# Fitting a nanobody to a Legionella HEPN domain protein

A surface that mixes charged, polar and hydrophobic side chains poses an awkward problem: a binder must cover the oily parts without stripping water from polar groups it cannot partner. The mostly helical site on this HEPN domain-containing protein from Legionella is such a surface, and the binder is a nanobody.

Target sequence: MKNQKKGRGFHMDRRYLSPLELLGIATQHAYTADYMLQQIANGMYRGGETIAVFSPITSLMYVAFQLTFKAYCLHDHRPIKEYKNLMELVELNSHLGLSSNDIFLLKTLSRQQVFNKGVDYDLWENQQQLHVFCEEIISLYERVQSMMPLELQSDYQE

Starting nanobody: QVQLVESGGGLVQAGGSLRLSCTASGYAVSSFGMAWYRQAPGKERELVAAIYRNGSIEYADSVKGRFTISRDNTKNTVSLQMDSLKPEDTAVYYCNAQRIDPDNPLGLIFWGQGTQVTVSS

The two are predicted to dock like this:
Amino acid sequence: MKNQKKGRGFHMDRRYLSPLELLGIATQHAYTADYMLQQIANGMYRGGETIAVFSPITSLMYVAFQLTFKAYCLHDHRPIKEYKNLMELVELNSHLGLSSNDIFLLKTLSRQQVFNKGVDYDLWENQQQLHVFCEEIISLYERVQSMMPLELQSDYQE
Amino acid sequence: QVQLVESGGGLVQAGGSLRLSCTASGYAVSSFGMAWYRQAPGKERELVAAIYRNGSIEYADSVKGRFTISRDNTKNTVSLQMDSLKPEDTAVYYCNAQRIDPDNPLGLIFWGQGTQVTVSS
């Protein structure tokens, strides 16, 4: 939290987040998405029978994966100075052993991020299919967390 | 405190079977994504099978049709039935529990100590 440049009006130096800080933000996004999906599944979320309620879930998960794969690259001593979209980051982490189905899910998620270029009508026309997709994406995120480098895991375990 | 204890490993001849068991304490296994990973000497740890919180199951291609993962919420265990074992299945097998958790940037992740499986030709 200590930042010597904190408090300089509205001009702030750009600060690079550490892998652990990125993972913290990613985890908050994934937790929120999982929470929302559980509320929908339990019938407790207002508007939960409309397709629109899944849009925030897919957006949160896009950010969760993006930041997680970026953190794994940075931990592996691969500094990333330019913006990279999700699939570029997935390619940089090809050593994680993601299956072809995992890659398909992530490609599908990446396409949902570009809503101004159209939507996947097959996915968005079917509420049950969209619900299942969100469940699969969140489950994939949990497995991706288990794939994190053991050195990072051991540094964090007390 | 969650602890995962594996059992059922050992020495078996090729073509044989073993059943690994992972008993969790401290949390219900139904609240976690549960998985088996394995690591042979000099190789990276790899996924073998996973059972997700929603009950869906995934297998590594190398074990499909030979291995079966199952979860028993009453006994709080996750099991891996391994049939038609091959020498290349020789490894230390690790039970893994994983859950998204807002207080842990790495997720809430637990690993067992591992159990050795050795398949002789």

None of these nanobodies has been made or assayed, so every structure and every effect on binding is a prediction. Residues are numbered sequentially along each chain, without an antibody numbering scheme. Each variant is compared with the reference, meaning the best design so far.

## The tip of CDR3

The first variant, P102K/P105G/L106R, is expected to help, and it becomes the reference. Binder K102 keeps the proline's backbone hydrogen bond to target Q28 and its contact with Y31. Binder G105 retains a backbone bond to target T27 but gives up contacts with L20, L23 and G24. At position 106, arginine leaves target M148 and Y156, stays against L152 and Q153, and reaches L20, L23 and S154. It also makes backbone-mediated hydrogen bonds with target Q145 and L152. Because the swaps arrive together, this variant cannot apportion the credit.

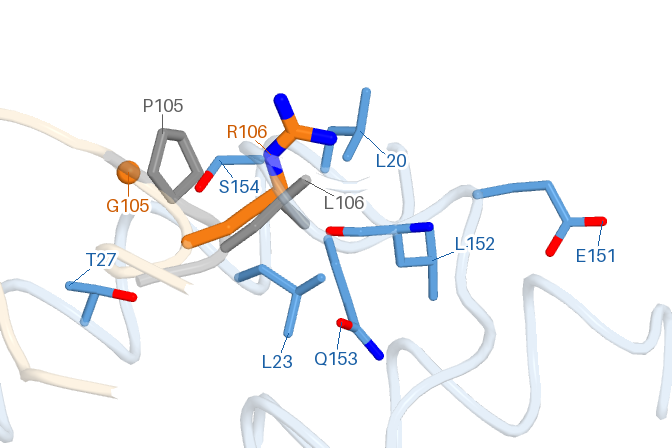
L106R and P105G, with old side chains in gray and new ones in orange, near target residues in blue that include L20, L23, T27 and L152. Here and below, any dashes link polar atoms that lie close in one sampled model; some don't hold up in repeat predictions, and the text doesn't count them.

Restoring the proline with G105P is expected to hurt. The ring touches target L23 and Y156 and the backbone bond to T27 survives, but binder N96 and Q98 lose their hydrogen bonds to target S146. A stiffer tip may alter how the rest of the loop sits, and glycine stays.

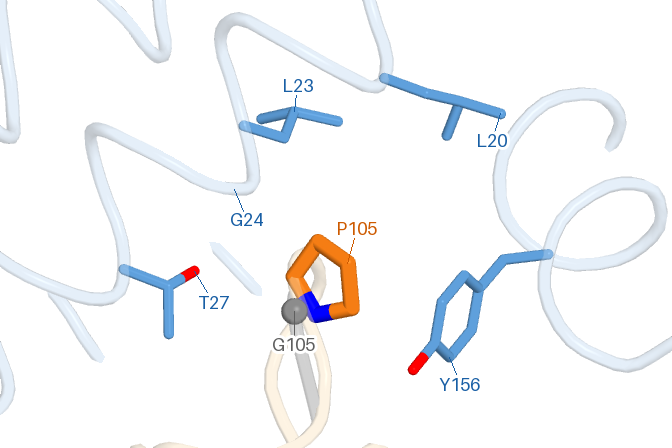
G105P beside target L23, G24, T27 and Y156.

Leucine at the same position, G105L, is also expected to hurt. It meets target G24 and adds a backbone bond to Q145, while neighboring binder R106 loses contact with target L23 and S154. Since both larger residues fall short, glycine's small size or backbone freedom probably suits this turn.

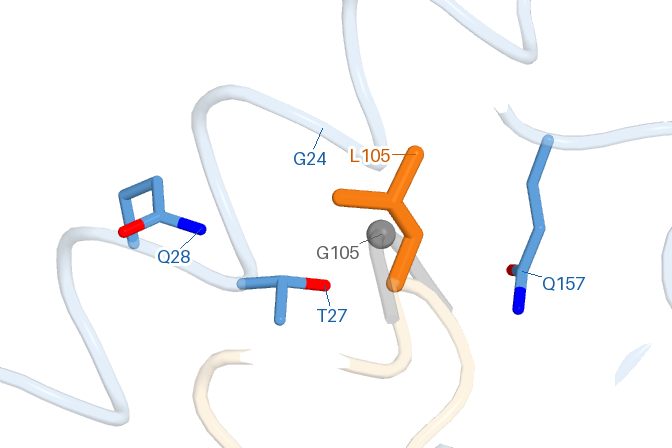
G105L near target G24, T27 and Q28.

The swap R106G is expected to help and is carried forward. The arginine's broad contacts disappear, leaving a glycine that only grazes target L23, Q145 and L152. The backbone bonding changes too: binder D101 replaces G105 as the partner of target T27, and binder G107 takes over the bond to target Q145. A more flexible loop may settle well enough to outweigh the lost side chain.

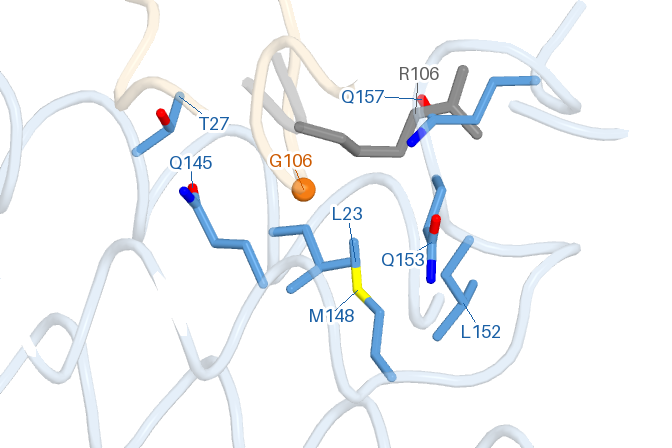
R106G among target L23, Q145, L152 and Q153.

K102R, which preserves the positive charge, is expected to hurt badly. Arginine lies against target Y31 and bonds through the backbone to Q28, just as lysine does. The bond between binder G107 and target Q145 is lost, but the contacts do not readily explain so large a penalty.

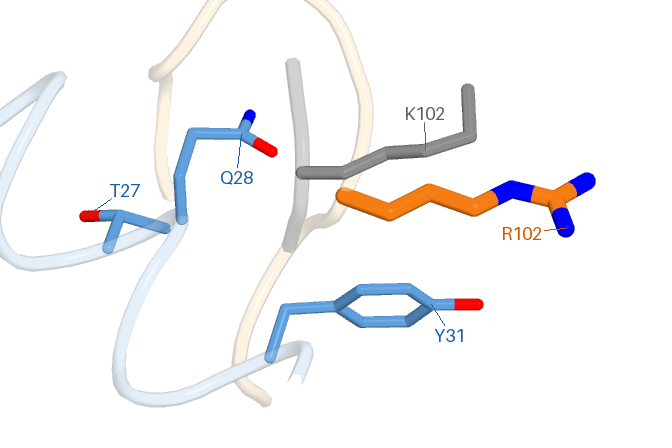
K102R beside target T27, Q28 and Y31.

With K102P, predicted binding is essentially unchanged, and the reference keeps lysine. Proline maintains the same contacts with target Q28 and Y31, although binder Y52 rests less closely against target R143. A positive charge therefore seems unnecessary at position 102.

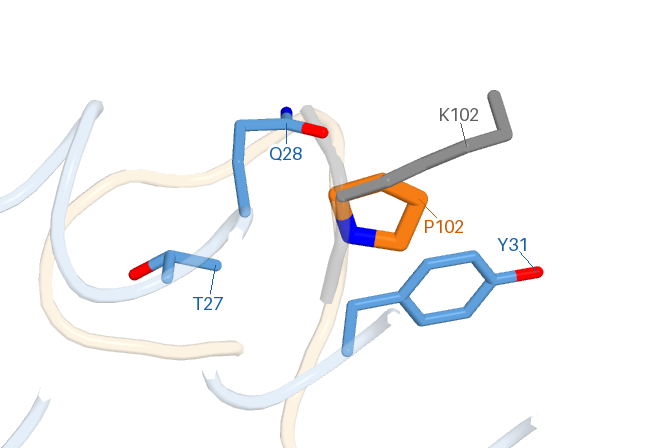
K102P beside target T27, Q28 and Y31.

## CDR2 and the base of CDR3

In CDR2, R53N is expected to hurt severely. The reference arginine forms salt bridges with target D34 and E142, whereas asparagine is short and neutral. The variant cannot be placed reliably on the target, so loss of that charge pairing is a likely cause, though only an inferred one.

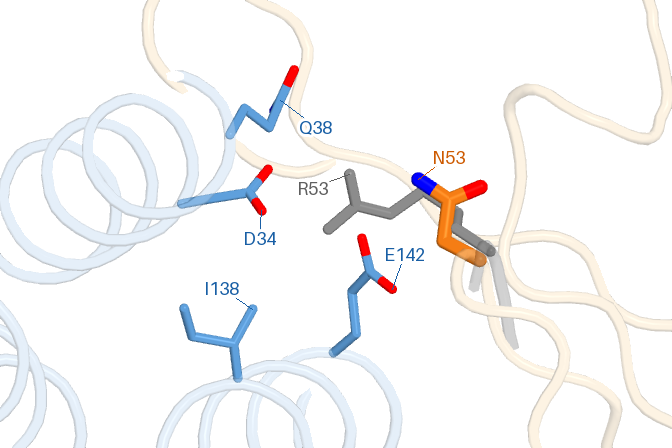
R53N laid onto the reference pose, near target D34, Q38, I138 and E142.

At the adjacent position, Y52L is expected to hurt a great deal. Tyrosine lies against target S139 and R143 and hydrogen bonds to the latter, while leucine keeps only the S139 contact. Binder E58 also loses its salt bridge to target R143, and binder G107 its bond to target Q145. The ring and hydroxyl may hold the target's arginine where the binder's glutamate can reach it.

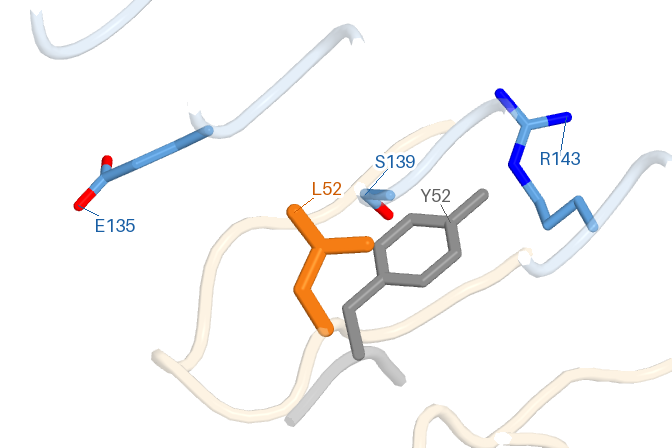
Y52L facing target E135, S139 and R143.

Back in CDR3, I100L is expected to hurt. Leucine preserves the isoleucine's contacts with target A30, Y31, Y141 and E142, and also touches D34. Elsewhere, binder E58 trades its salt bridge with target R143 for a hydrogen bond to target N101, and the loop's backbone bonds to target T27 and Q145 are lost. Moving a side-chain branch by one carbon apparently disturbs the fit well beyond its own pocket.

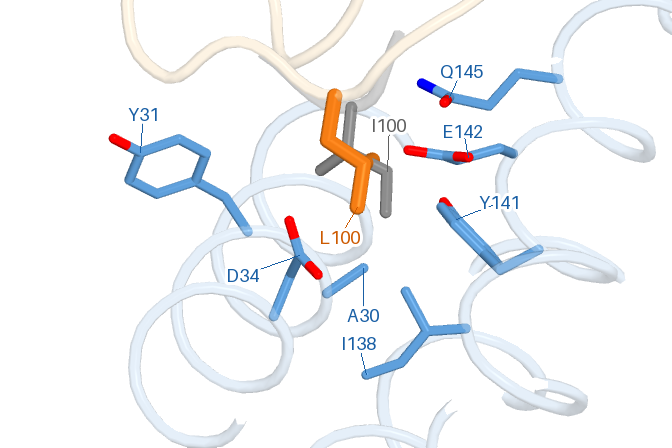
I100L surrounded by target A30, Y31, D34, Y141 and E142.

R53Y is expected to hurt greatly. No dependable binding arrangement emerges for this variant. Tyrosine offers bulk and a hydrogen-bonding group, but these presumably cannot replace a positive charge beside target D34 and E142.

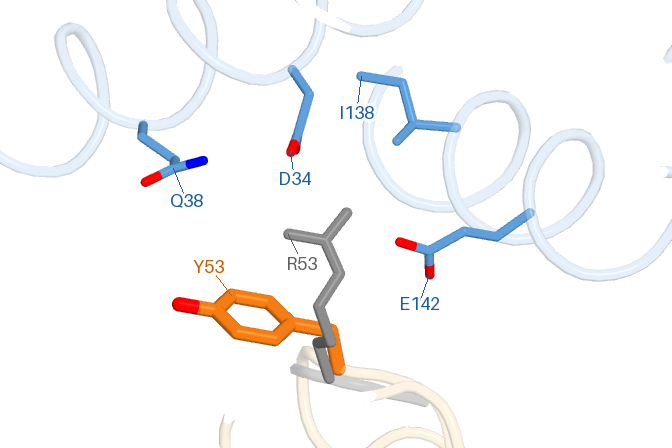
R53Y superimposed on the reference pose, with target D34, Q38, I138 and E142.

The CDR3 swap Q98M is expected to help, giving a new reference. Methionine lies along target E142 and R143 as glutamine does, but gives up the hydrogen bond to S146. Binder Y52 loses some contact with target R143 while keeping its hydrogen bond. No new contact accounts for the gain. One possibility is that a nonpolar chain better suits the hydrocarbon stems of these charged residues and costs less to remove from water than an amide.

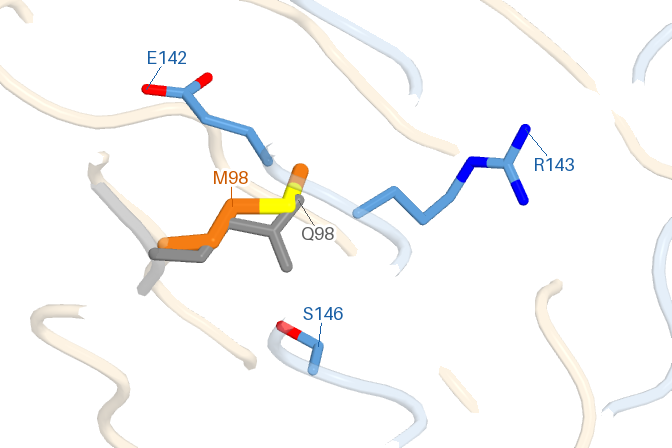
Q98M against target E142, R143 and S146.

Against this reference, R53L is expected to hurt sharply. Leucine cannot form the salt bridges to target D34 and E142, and the variant's position on the target is uncertain. Polar, aromatic and aliphatic replacements all fare poorly here, which points to a need for arginine's charge, perhaps together with its reach.

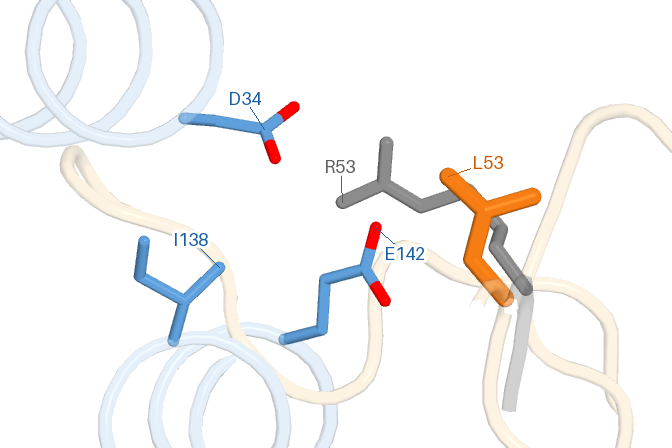
R53L overlaid on the reference pose, near target D34, I138 and E142.

## The target's C-terminal segment

The combination N104S/G106F/I109L is expected to hurt considerably. Binder N104 only brushes target T27, whereas serine engages target Y156. Phenylalanine turns the glycine's glancing contacts into close ones with target L23, M148, L152 and Q153, and adds backbone bonds to Q145 and Y156. Binder L109 keeps the isoleucine's partners, but binder D101 loses its bond to target T27. The richer contacts do not explain the outcome, and no single swap can be blamed.

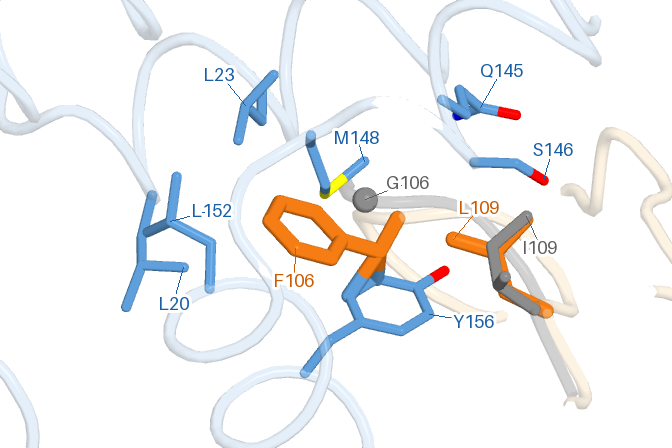
I109L and G106F among target L23, Q145, S146, M148, L152 and Y156.

On its own, I109R is expected to hurt badly. Isoleucine rests against target Q145, S146 and Q153, which arginine merely skims. The nanobody shifts, binder Y52 loses its contact with target S139 and its hydrogen bond to R143, and binder framework residue L47 parts from that same arginine. A compact, uncharged side chain probably seats better here, even though its partners are polar.

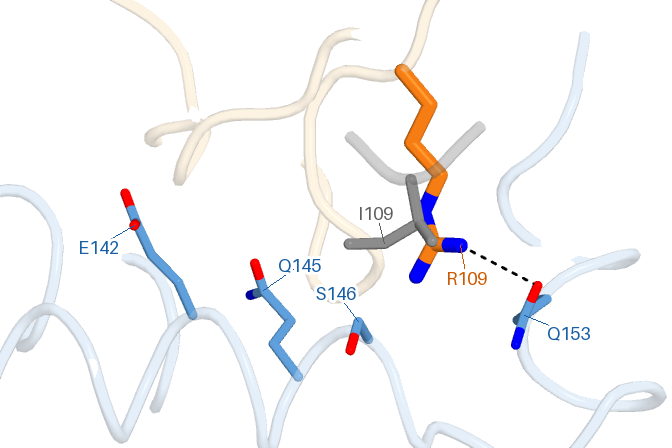
I109R near target E142, Q145, S146 and Q153.

Y52K/L108P/I109L is expected to hurt severely. In the reference, binder Y52 bonds to target R143, binder L108 touches target Y156, and binder I109 covers target Q145, S146 and Q153. The variant yields no trustworthy complex for comparison. Lysine might repel the target's arginine, and proline might distort the loop, but the effects cannot be separated.

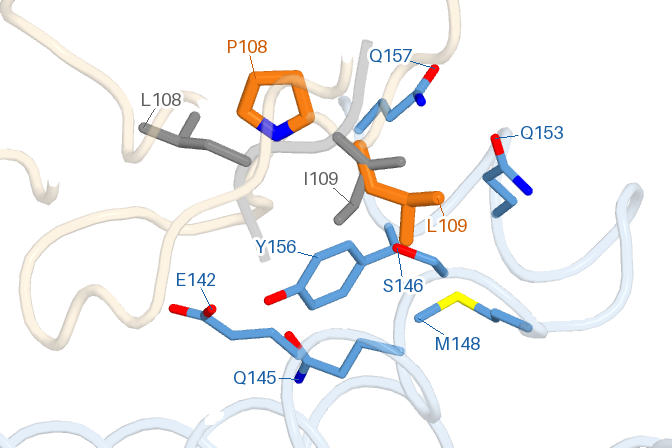
I109L and L108P laid onto the reference pose, near target Q145, S146, Q153 and Y156.

## The whole interface

The best design is the reference established by Q98M. It carries Q98M/P102K/P105G/L106G relative to the starting nanobody, and together these swaps are expected to help greatly.

Final nanobody: QVQLVESGGGLVQAGGSLRLSCTASGYAVSSFGMAWYRQAPGKERELVAAIYRNGSIEYADSVKGRFTISRDNTKNTVSLQMDSLKPEDTAVYYCNAMRIDKDNGGGLIFWGQGTQVTVSS

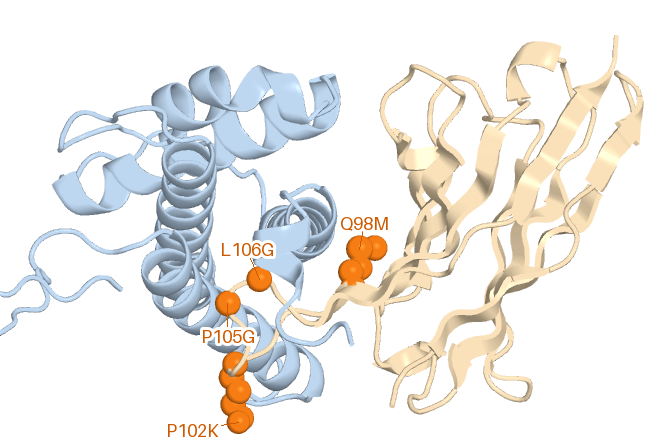
The final complex, with the target in pale blue, the binder in pale orange and the side chains that differ from the start as orange spheres.

Against this target, the predictions favor a CDR2 that matches the charged surface: arginine at binder position 53 for target D34 and E142, and tyrosine at 52 for target S139 and R143, with binder E58 supplying a salt bridge alongside. In CDR3 they favor nonpolar side chains of particular shapes. These are methionine at 98 along target E142 and R143, isoleucine at 100 among target A30, Y31 and Y141, and isoleucine at 109 over target Q145, S146 and Q153.

At the loop tip, the predictions favor glycine at 105 and 106, with nearby backbone groups bonding to target T27 and Q145, and either lysine or proline at 102. They disfavor neutral replacements at 53, leucine at 52 or 100, proline or leucine at 105, and arginine at 102 or 109. Extra side-chain contact at the tip is not by itself a sign of better predicted binding.